The target is RNA-binding protein 43 (isoform X2) from the gibbon family, Hylobatidae, possibly a single domain of it. Its binding site combines an exposed strand edge with a neighboring helix that carries both hydrophobic and charged side chains.

Target sequence: MASVLNVKESKAPERTVVVAGLPVDLFSDQLLAILVKSHFQDIKNEGGDVEDVIYPTRTKGVAYVIFKEKKVAENVIRQKKHWLARKARHAELTVSHFSDKIFISVNAILDLSVFGKEVILETLVKDLKKKIPSLSFSSLKPNGRISVEGSFLAFKRLKESLLIQEIIN

Starting 70-residue minibinder: RRRRYRVVLRKDEDGDITVTYYLDDGSPLFKLYLRITNPADDELFFRRLAAIFLPDDDDDDEVEFEVVFP

A model of the two together, with the target as the first chain:
Amino acid sequence: MASVLNVKESKAPERTVVVAGLPVDLFSDQLLAILVKSHFQDIKNEGGDVEDVIYPTRTKGVAYVIFKEKKVAENVIRQKKHWLARKARHAELTVSHFSDKIFISVNAILDLSVFGKEVILETLVKDLKKKIPSLSFSSLKPNGRISVEGSFLAFKRLKESLLIQEIIN
Amino acid sequence: RRRRYRVVLRKDEDGDITVTYYLDDGSPLFKLYLRITNPADDELFFRRLAAIFLPDDDDDDEVEFEVVFP
């Protein structure tokens, strides 16, 4: 129970903004993280208490800023102009909602072999497709593996369906 | 008909993730091999992904879990 709380904070997306346009060619990653944190903690920029800055990310020039309060995140998004400036240099930043669009698809290989032989698995897959129409399934392989693509929510439904199936059986 | 489950999340050095559910006798139940196509940060993304596969606080099931990093 206690070991899962760090990864189950359901309200972090509401308190998170996506910051793009960081001048990666002008400043180091360490300096950019500091400048971003300082900028979004400053009330002159509609900022407030910052819980964390995640930088670098997989996307060049993009950081995630997690505020302690969701209202601050809303305020910084509503502010139309953000500038990251140091010395005689500056860069305009784009600030947007951290949204499910960032995690629009997950690709996985699902191993169903424990549920039985191929005929039983074909029926199981057909039922899963009916229950979770947002998932995209490949052809079921003879070894009981199948490729699946969908959103995080779709994968949560998939997990729940598979756990219910084992309990029923 | 409640059963105890163990879930193991593994993240390899290439960033690929496996999620394995086990029955209480240690036999595997099902497994996911994940390759993430989003440009999300590895740590925030991993926390979101792990929350999907771990039980909610309000689940009735008894669950043990393990997270393995390289």
């Amino acid at each position: 129970m206690a070991s899962v709380l760090n990864v189950k904070e359901s309200k972090a997306p509401e308190r998170t903004v996506v910051v793009a346009g960081l001048p990666v060619d002008l400043f180091s990653d360490q300096l950019l993280a500091i400048l971003v944190k300082s900028h979004f903690q400053d009330i002159k920029n509609e900022g407030g208490d910052v819980e964390d800055v995640i930088y670098p990310t997989r996307t060049k020039g993009v950081a995630y800023v997690i505020f302690k309060e969701k209202k601050v995140a809303e305020n910084v998004i509503r502010q139309k102009k953000h500038w990251l400036a140091r010395k005689a240099r500056h860069a305009e930043l784009t600030v947007s909602h951290f949204s499910d669009k960032i995690f629009i698809s997950v690709n996985a290989i699902l191993d169903l072999s424990v549920f039985g032989k191929e005929v039983i698995l074909e029926t199981l897959v057909k039922d899963l497709k009916k229950k979770i129409p947002s998932l995209s399934f490949s052809s079921l392989k003879p070894n009981g593996r199948i490729s699946v693509e969908g959103s995080f929510l779709a994968f949560k439904r998939l997990k729940e369906s598979l756990l219910i199936q084992e309990i029923i059986n | 008909r409640r059963r105890r489950y163990r879930v193991v999340l593994r993240k390899d050095e290439d960033g690929d993730i496996t999620v394995t559910y086990y029955l209480d006798d240690g036999s595997p139940l099902f497994k996911l091999y994940l390759r993430i196509t989003n440009p999300a940060d590895d740590e925030l993304f991993f926390r979101r992904l792990a929350a999907i596969f771990l039980p909610d606080d309000d689940d009735d099931d008894e669950v043990e879990f393990e997270v393995v990093f390289p």

The binder's third strand pairs with the target's N107, I109 and D111 through backbone hydrogen bonds, while its helix lies against the target's F103, F152 and K156. All structures and effects here come from computation, with no laboratory measurement. Each mutant is built on and compared with the baseline, the best design up to that point.

## L23V

Under L23V, predicted affinity for the target holds steady. The binder's loop residue L23 only grazes the target's E166, and the shorter valine makes no lasting contact. Leucine apparently contributes little beside this acidic residue, and the baseline is unchanged.

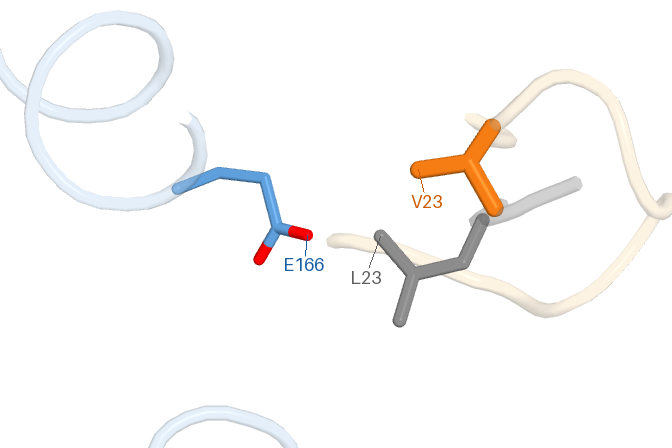
L23V beside the target's E166, with the old side chain in gray, the new one in orange and target residues in blue. In every panel, a dashed line is a polar contact in that particular model; the description keeps to bonds found in a majority of the models.

## L34F

The L34F variant is predicted to perform far better than the baseline. On the binder's third strand, leucine touches the target's A108, whereas phenylalanine also reaches V106 and F155. The larger ring plausibly fills a hydrophobic space between the target's strand and helix. The pose shifts, bringing the binder's F30 onto the target's L110 and breaking the salt bridge from binder D56 to target K156. L34F joins the baseline.

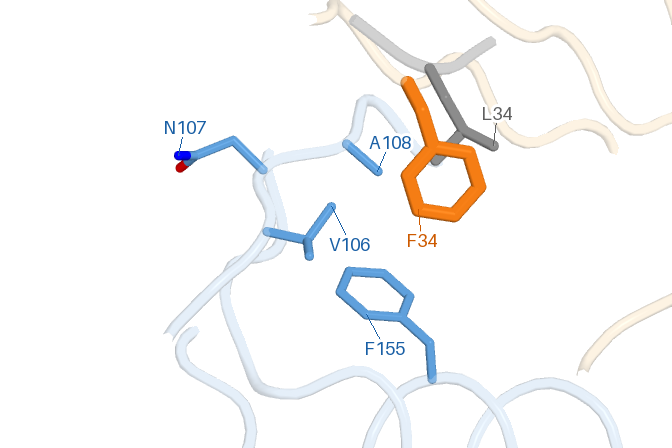
L34F with the target's V106, N107, A108 and F155.

## P28A

The P28A variant probably binds about as strongly as the baseline. Proline and alanine both rest against the target's V114 from a binder loop, suggesting that this contact does not need proline's rigid ring. The baseline keeps P28.

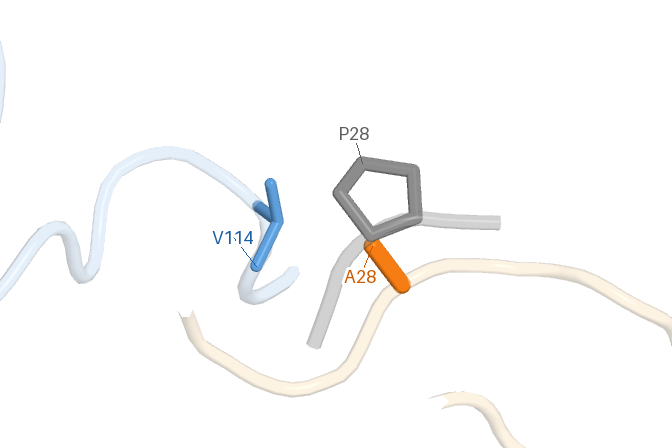
P28A next to the target's V114.

## A51E

Introduced into the binder, A51E leaves predicted affinity essentially conserved. Alanine in the binder's helix just brushes the target's S10, and glutamate finds no stable partner, although the pose shifts. The position appears peripheral enough to tolerate a charge. The substitution is not adopted here.

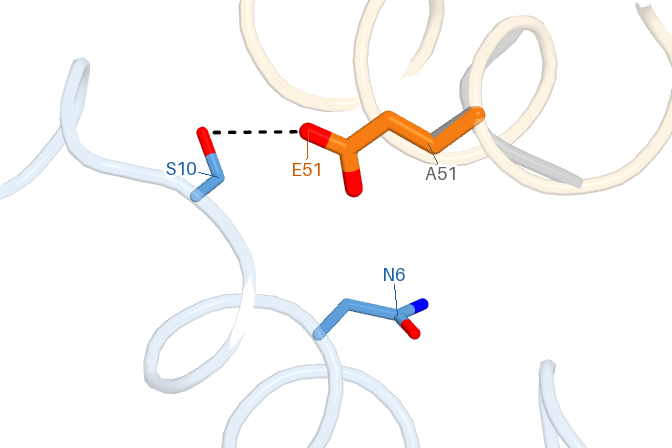
A51E near the target's N6 and S10, with the old binder laid onto the new pose.

## P28V/F34S/F53W/D57S

The complex with the P28V/F34S/F53W/D57S variant is expected to be far weaker than the baseline, and no reliable binding mode emerges. In the baseline, the binder's P28 meets the target's V114, F53 lies against the target's K159, and D57 has no consistent partner. Small, polar serine cannot reproduce the hydrophobic packing of the binder's F34. That is a likely cause, but the four substitutions cannot be separated, and all are discarded.

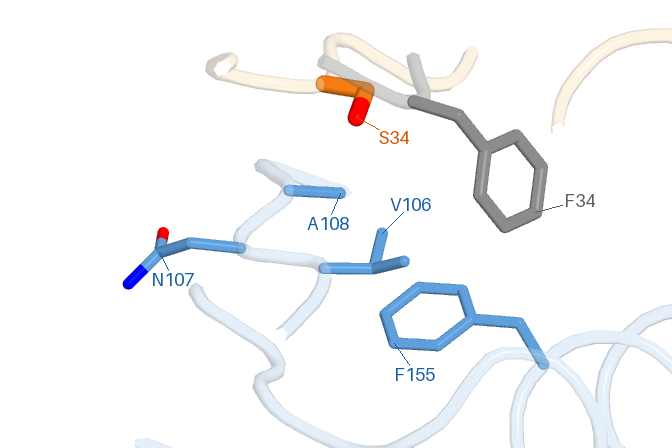
F34S with the target's V106, N107, A108 and F155.

## P39V

With P39V, computed affinity stays about level. The backbone of the binder's loop residue P39 hydrogen-bonds to the target's R58, which valine scarcely reaches. Meanwhile, the binder's L44 and F45 gain packing against the target's I54 and F152, respectively, perhaps offsetting the loss. P39 stays.

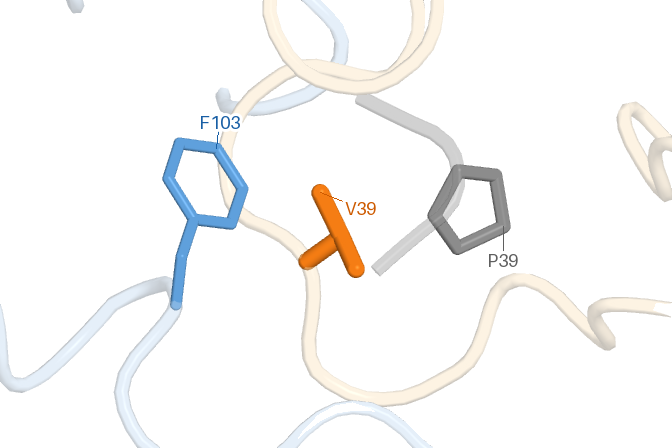
P39V and the target's F103, with the old binder laid onto the new pose.

## P55F

In the prediction, the P55F variant performs on par with the baseline. Proline, in the loop after the binder's helix, has no persistent target contact, and phenylalanine only skims the target's K159. The ring seems to find little surface to cover, and it is not carried forward.

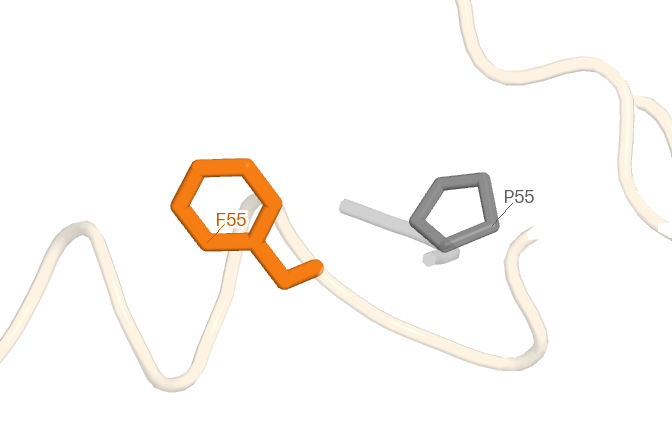
P55F, with no target residue close enough to be drawn.

## L29F

The L29F variant is likely to bind about as strongly as the baseline. Leucine on the binder's third strand lies against the target's E166, and phenylalanine adds the target's F115 and L163. The broader contact brings no evident benefit, which the contacts alone do not explain. L29 is retained.

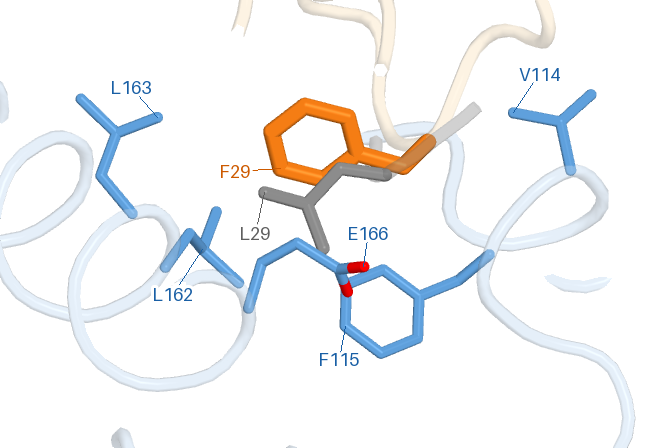
L29F among the target's V114, F115, L162, L163 and E166.

## L49Y

L49Y severely compromises predicted affinity. Both side chains pack from the binder's helix against the target's F152, but the pose shifts with tyrosine. Despite some new contacts, the binder's P28, F30 and F53 come away from the target's V114, L110 and K159, respectively. A bulkier ring with a polar hydroxyl may fit poorly in this hydrophobic space, so leucine remains.

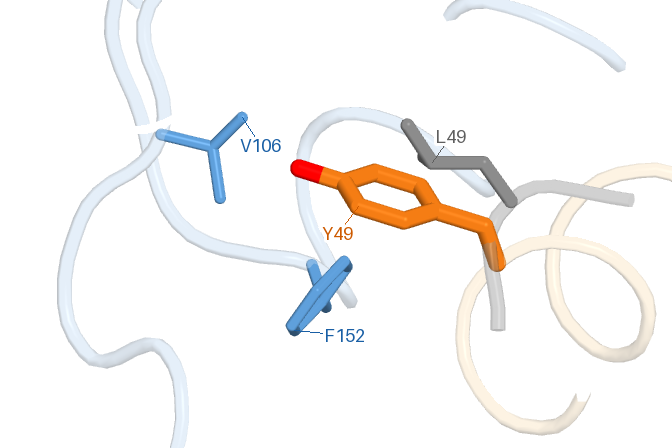
L49Y with the target's V106 and F152.

## L29F/L32E/D41W/R48M

The modelled complex with L29F/L32E/D41W/R48M is far weaker than the baseline and has no dependable pose. L29F is neutral alone, which points toward the other substitutions. L32E puts a charge where the binder's strand packs against the target's L110, a potentially costly burial. D41W removes a carboxylate from a residue that hydrogen-bonds to the target's Y64, and R48M alters a helix contact with the target's F152. None can be singled out, and none is kept.

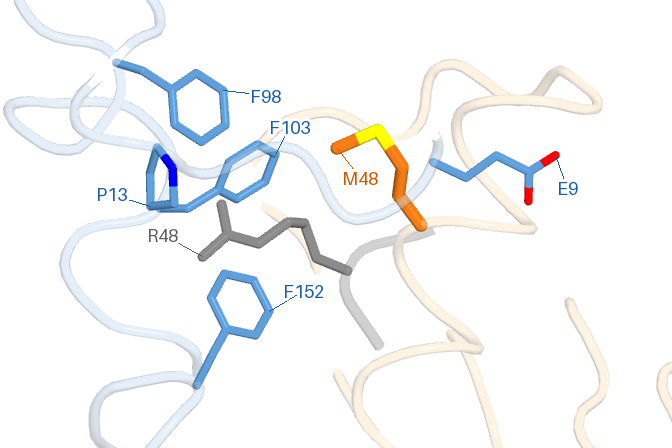
R48M near the target's E9, P13, F98, F103 and F152, with the variant laid onto the earlier design's pose.

## R48A

Under R48A, predicted affinity goes down. Arginine in the binder's helix lies against the target's F152, while alanine is near F98 and F103 as well. However, the binder's L44 loses the target's F103, and the binder's R47 approaches the target's R15. Repulsion between these arginines, or the loss of a long side chain, may outweigh the new contacts. R48 stays.

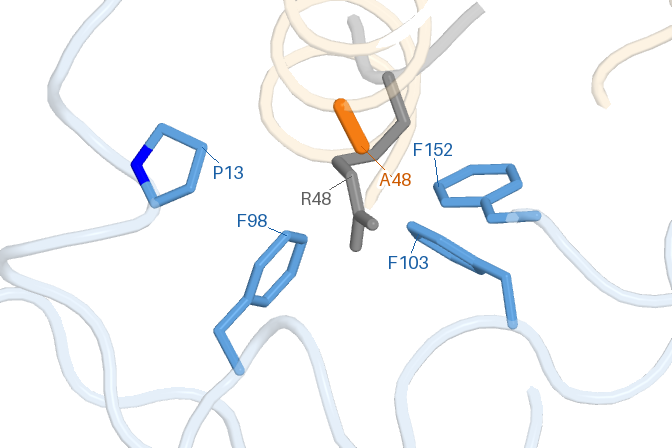
R48A with the target's P13, F98, F103 and F152.

## F45M

Against the target, the F45M variant is computed to perform worse than the baseline. Phenylalanine in the binder's helix packs against the target's F103 and V106. Methionine keeps V106 but trades F103 for F152. A flat, rigid ring probably suits this aromatic patch better than a flexible chain, and F45 is retained.

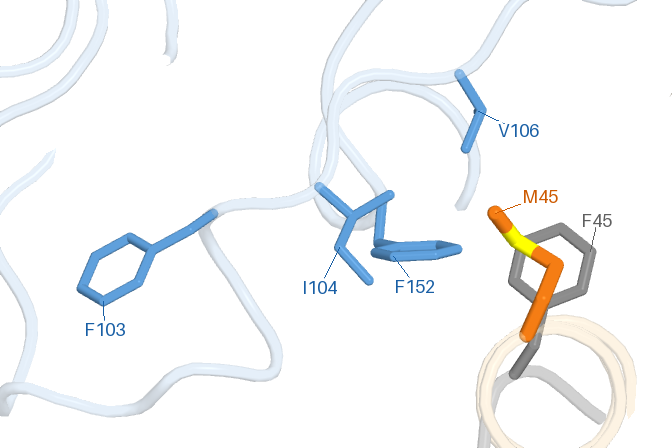
F45M among the target's F103, I104, V106 and F152.

## F30Y/F34K/N38H/D57R

The F30Y/F34K/N38H/D57R variant is predicted to bind far less strongly, with no trustworthy placement on the target. The binder's N38 and D57 lack stable contacts in the baseline. By contrast, F30Y adds a hydroxyl among the target's L110, L162 and L163, and F34K brings a charge to its V106, A108 and F155. Polar groups in these hydrophobic sites are a plausible cause, though neither is tested alone. The baseline stands.

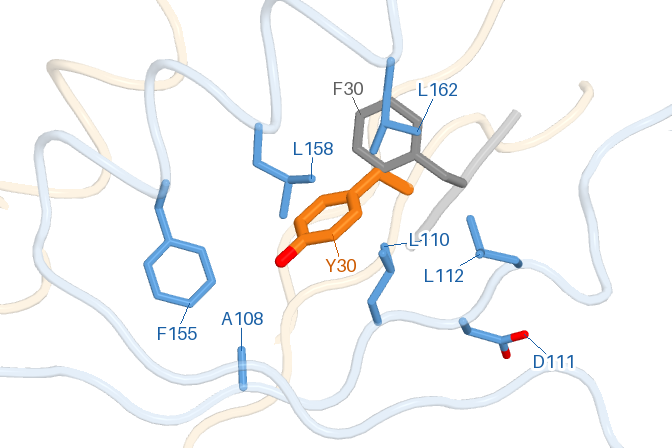
F30Y near the target's A108, L110, D111, L112, F155, L158 and L162, with the variant laid onto the earlier design's pose.

## I52L

Introducing I52L lowers the expected affinity. Both isomers pack from the binder's helix against the target's F152 and K156, but the backbone hydrogen bond to the target's K159 disappears with leucine. Isoleucine's branching may position the end of the helix more favorably, so even a conservative exchange can carry a cost. I52 remains.

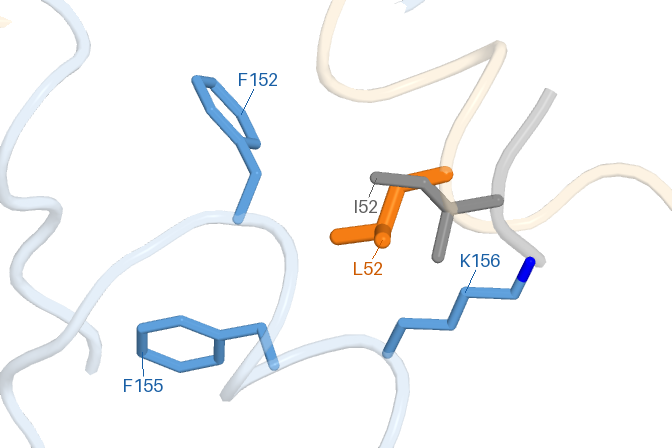
I52L with the target's F152, F155 and K156.

## L23R/D41F/A51E/P55E

The L23R/D41F/A51E/P55E variant is predicted to bind more tightly than the baseline. Where leucine simply lay against the target's E166, the binder's R23 adds a salt bridge to it and a hydrogen bond to the backbone of the target's F115.

The binder's D41 had hydrogen-bonded to the target's Y64 and touched F103. In a shifted pose, F41 nestles among the target's V18, Y64, F98 and I102, and bonds to Y64 through its backbone. The binder's E55 forms a salt bridge with the target's K156, where proline had no partner, while E51, neutral on its own, just brushes the target's V7.

Complementary charges and added hydrophobic packing could each contribute, but their shares are unresolved. All four substitutions enter the baseline.

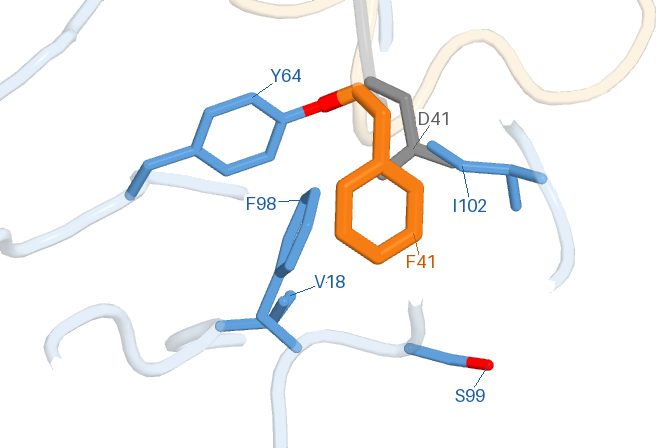
D41F among the target's V18, Y64, F98, S99 and I102, with the old binder laid onto the new pose.

## R3G/R23Q/F30L/E55D

Under R3G/R23Q/F30L/E55D, predicted affinity falls sharply. Glycine loses the binder R3 contacts with the target's L163 backbone and I167. Uncharged Q23 gives up the salt bridge to the target's E166, and the shorter D55 no longer pairs with the target's K156. The binder's L30 keeps the target's L162 but trades L110 for L163 as the pose shifts. These losses may add up, though none is isolated, and the mutant is set aside.

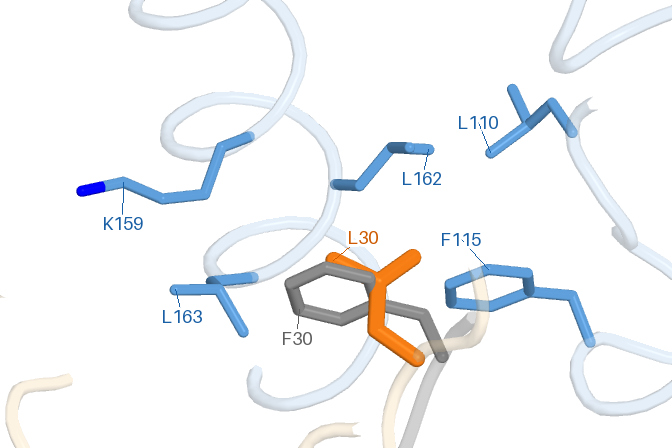
F30L with the target's L110, F115, K159, L162 and L163, with the old binder laid onto the new pose.

## The resulting design

The best design carries L23R/L34F/D41F/A51E/P55E. It has a confidently modelled interface and is predicted to bind far better than the starting binder.

Final sequence: RRRRYRVVLRKDEDGDITVTYYRDDGSPLFKLYFRITNPAFDELFFRRLAEIFLEDDDDDDEVEFEVVFP

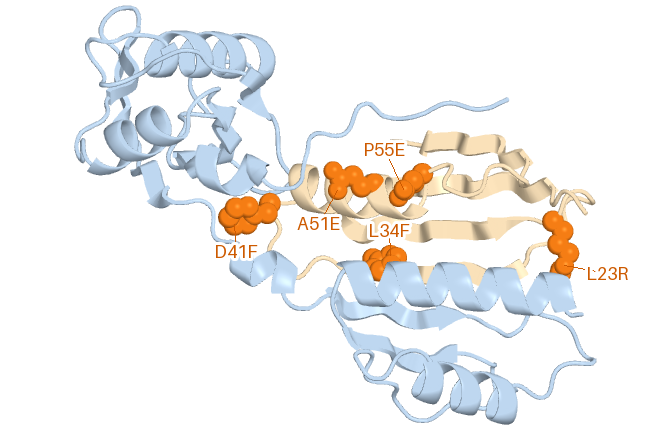
The final complex, with the target in pale blue, the binder in pale orange and side chains that differ from the start as orange spheres.

The predictions favor a binder strand that pairs with the target's N107, I109 and D111 and presents hydrophobic side chains at positions 30, 32 and 34. The clearest gain comes from phenylalanine at 34, against the target's V106, A108 and F155. In the binder's helix, they favor F45, the long R48, L49 and I52 around the target's F152.

At the margins, the favored combination places an aromatic ring at binder position 41 near the target's Y64 and F98, arginine at 23 by the target's E166, and glutamate at 55 by the target's K156, although these are supported only as a group. Binder positions 28, 29, 39 and 51 tolerate the single substitutions tried.

The predictions disfavor tyrosine at 49, alanine at 48, methionine at 45 and leucine at 52. Less directly, they argue against polar or charged side chains on the strand's hydrophobic face, and against shortening or neutralizing the residues that form the flanking salt bridges.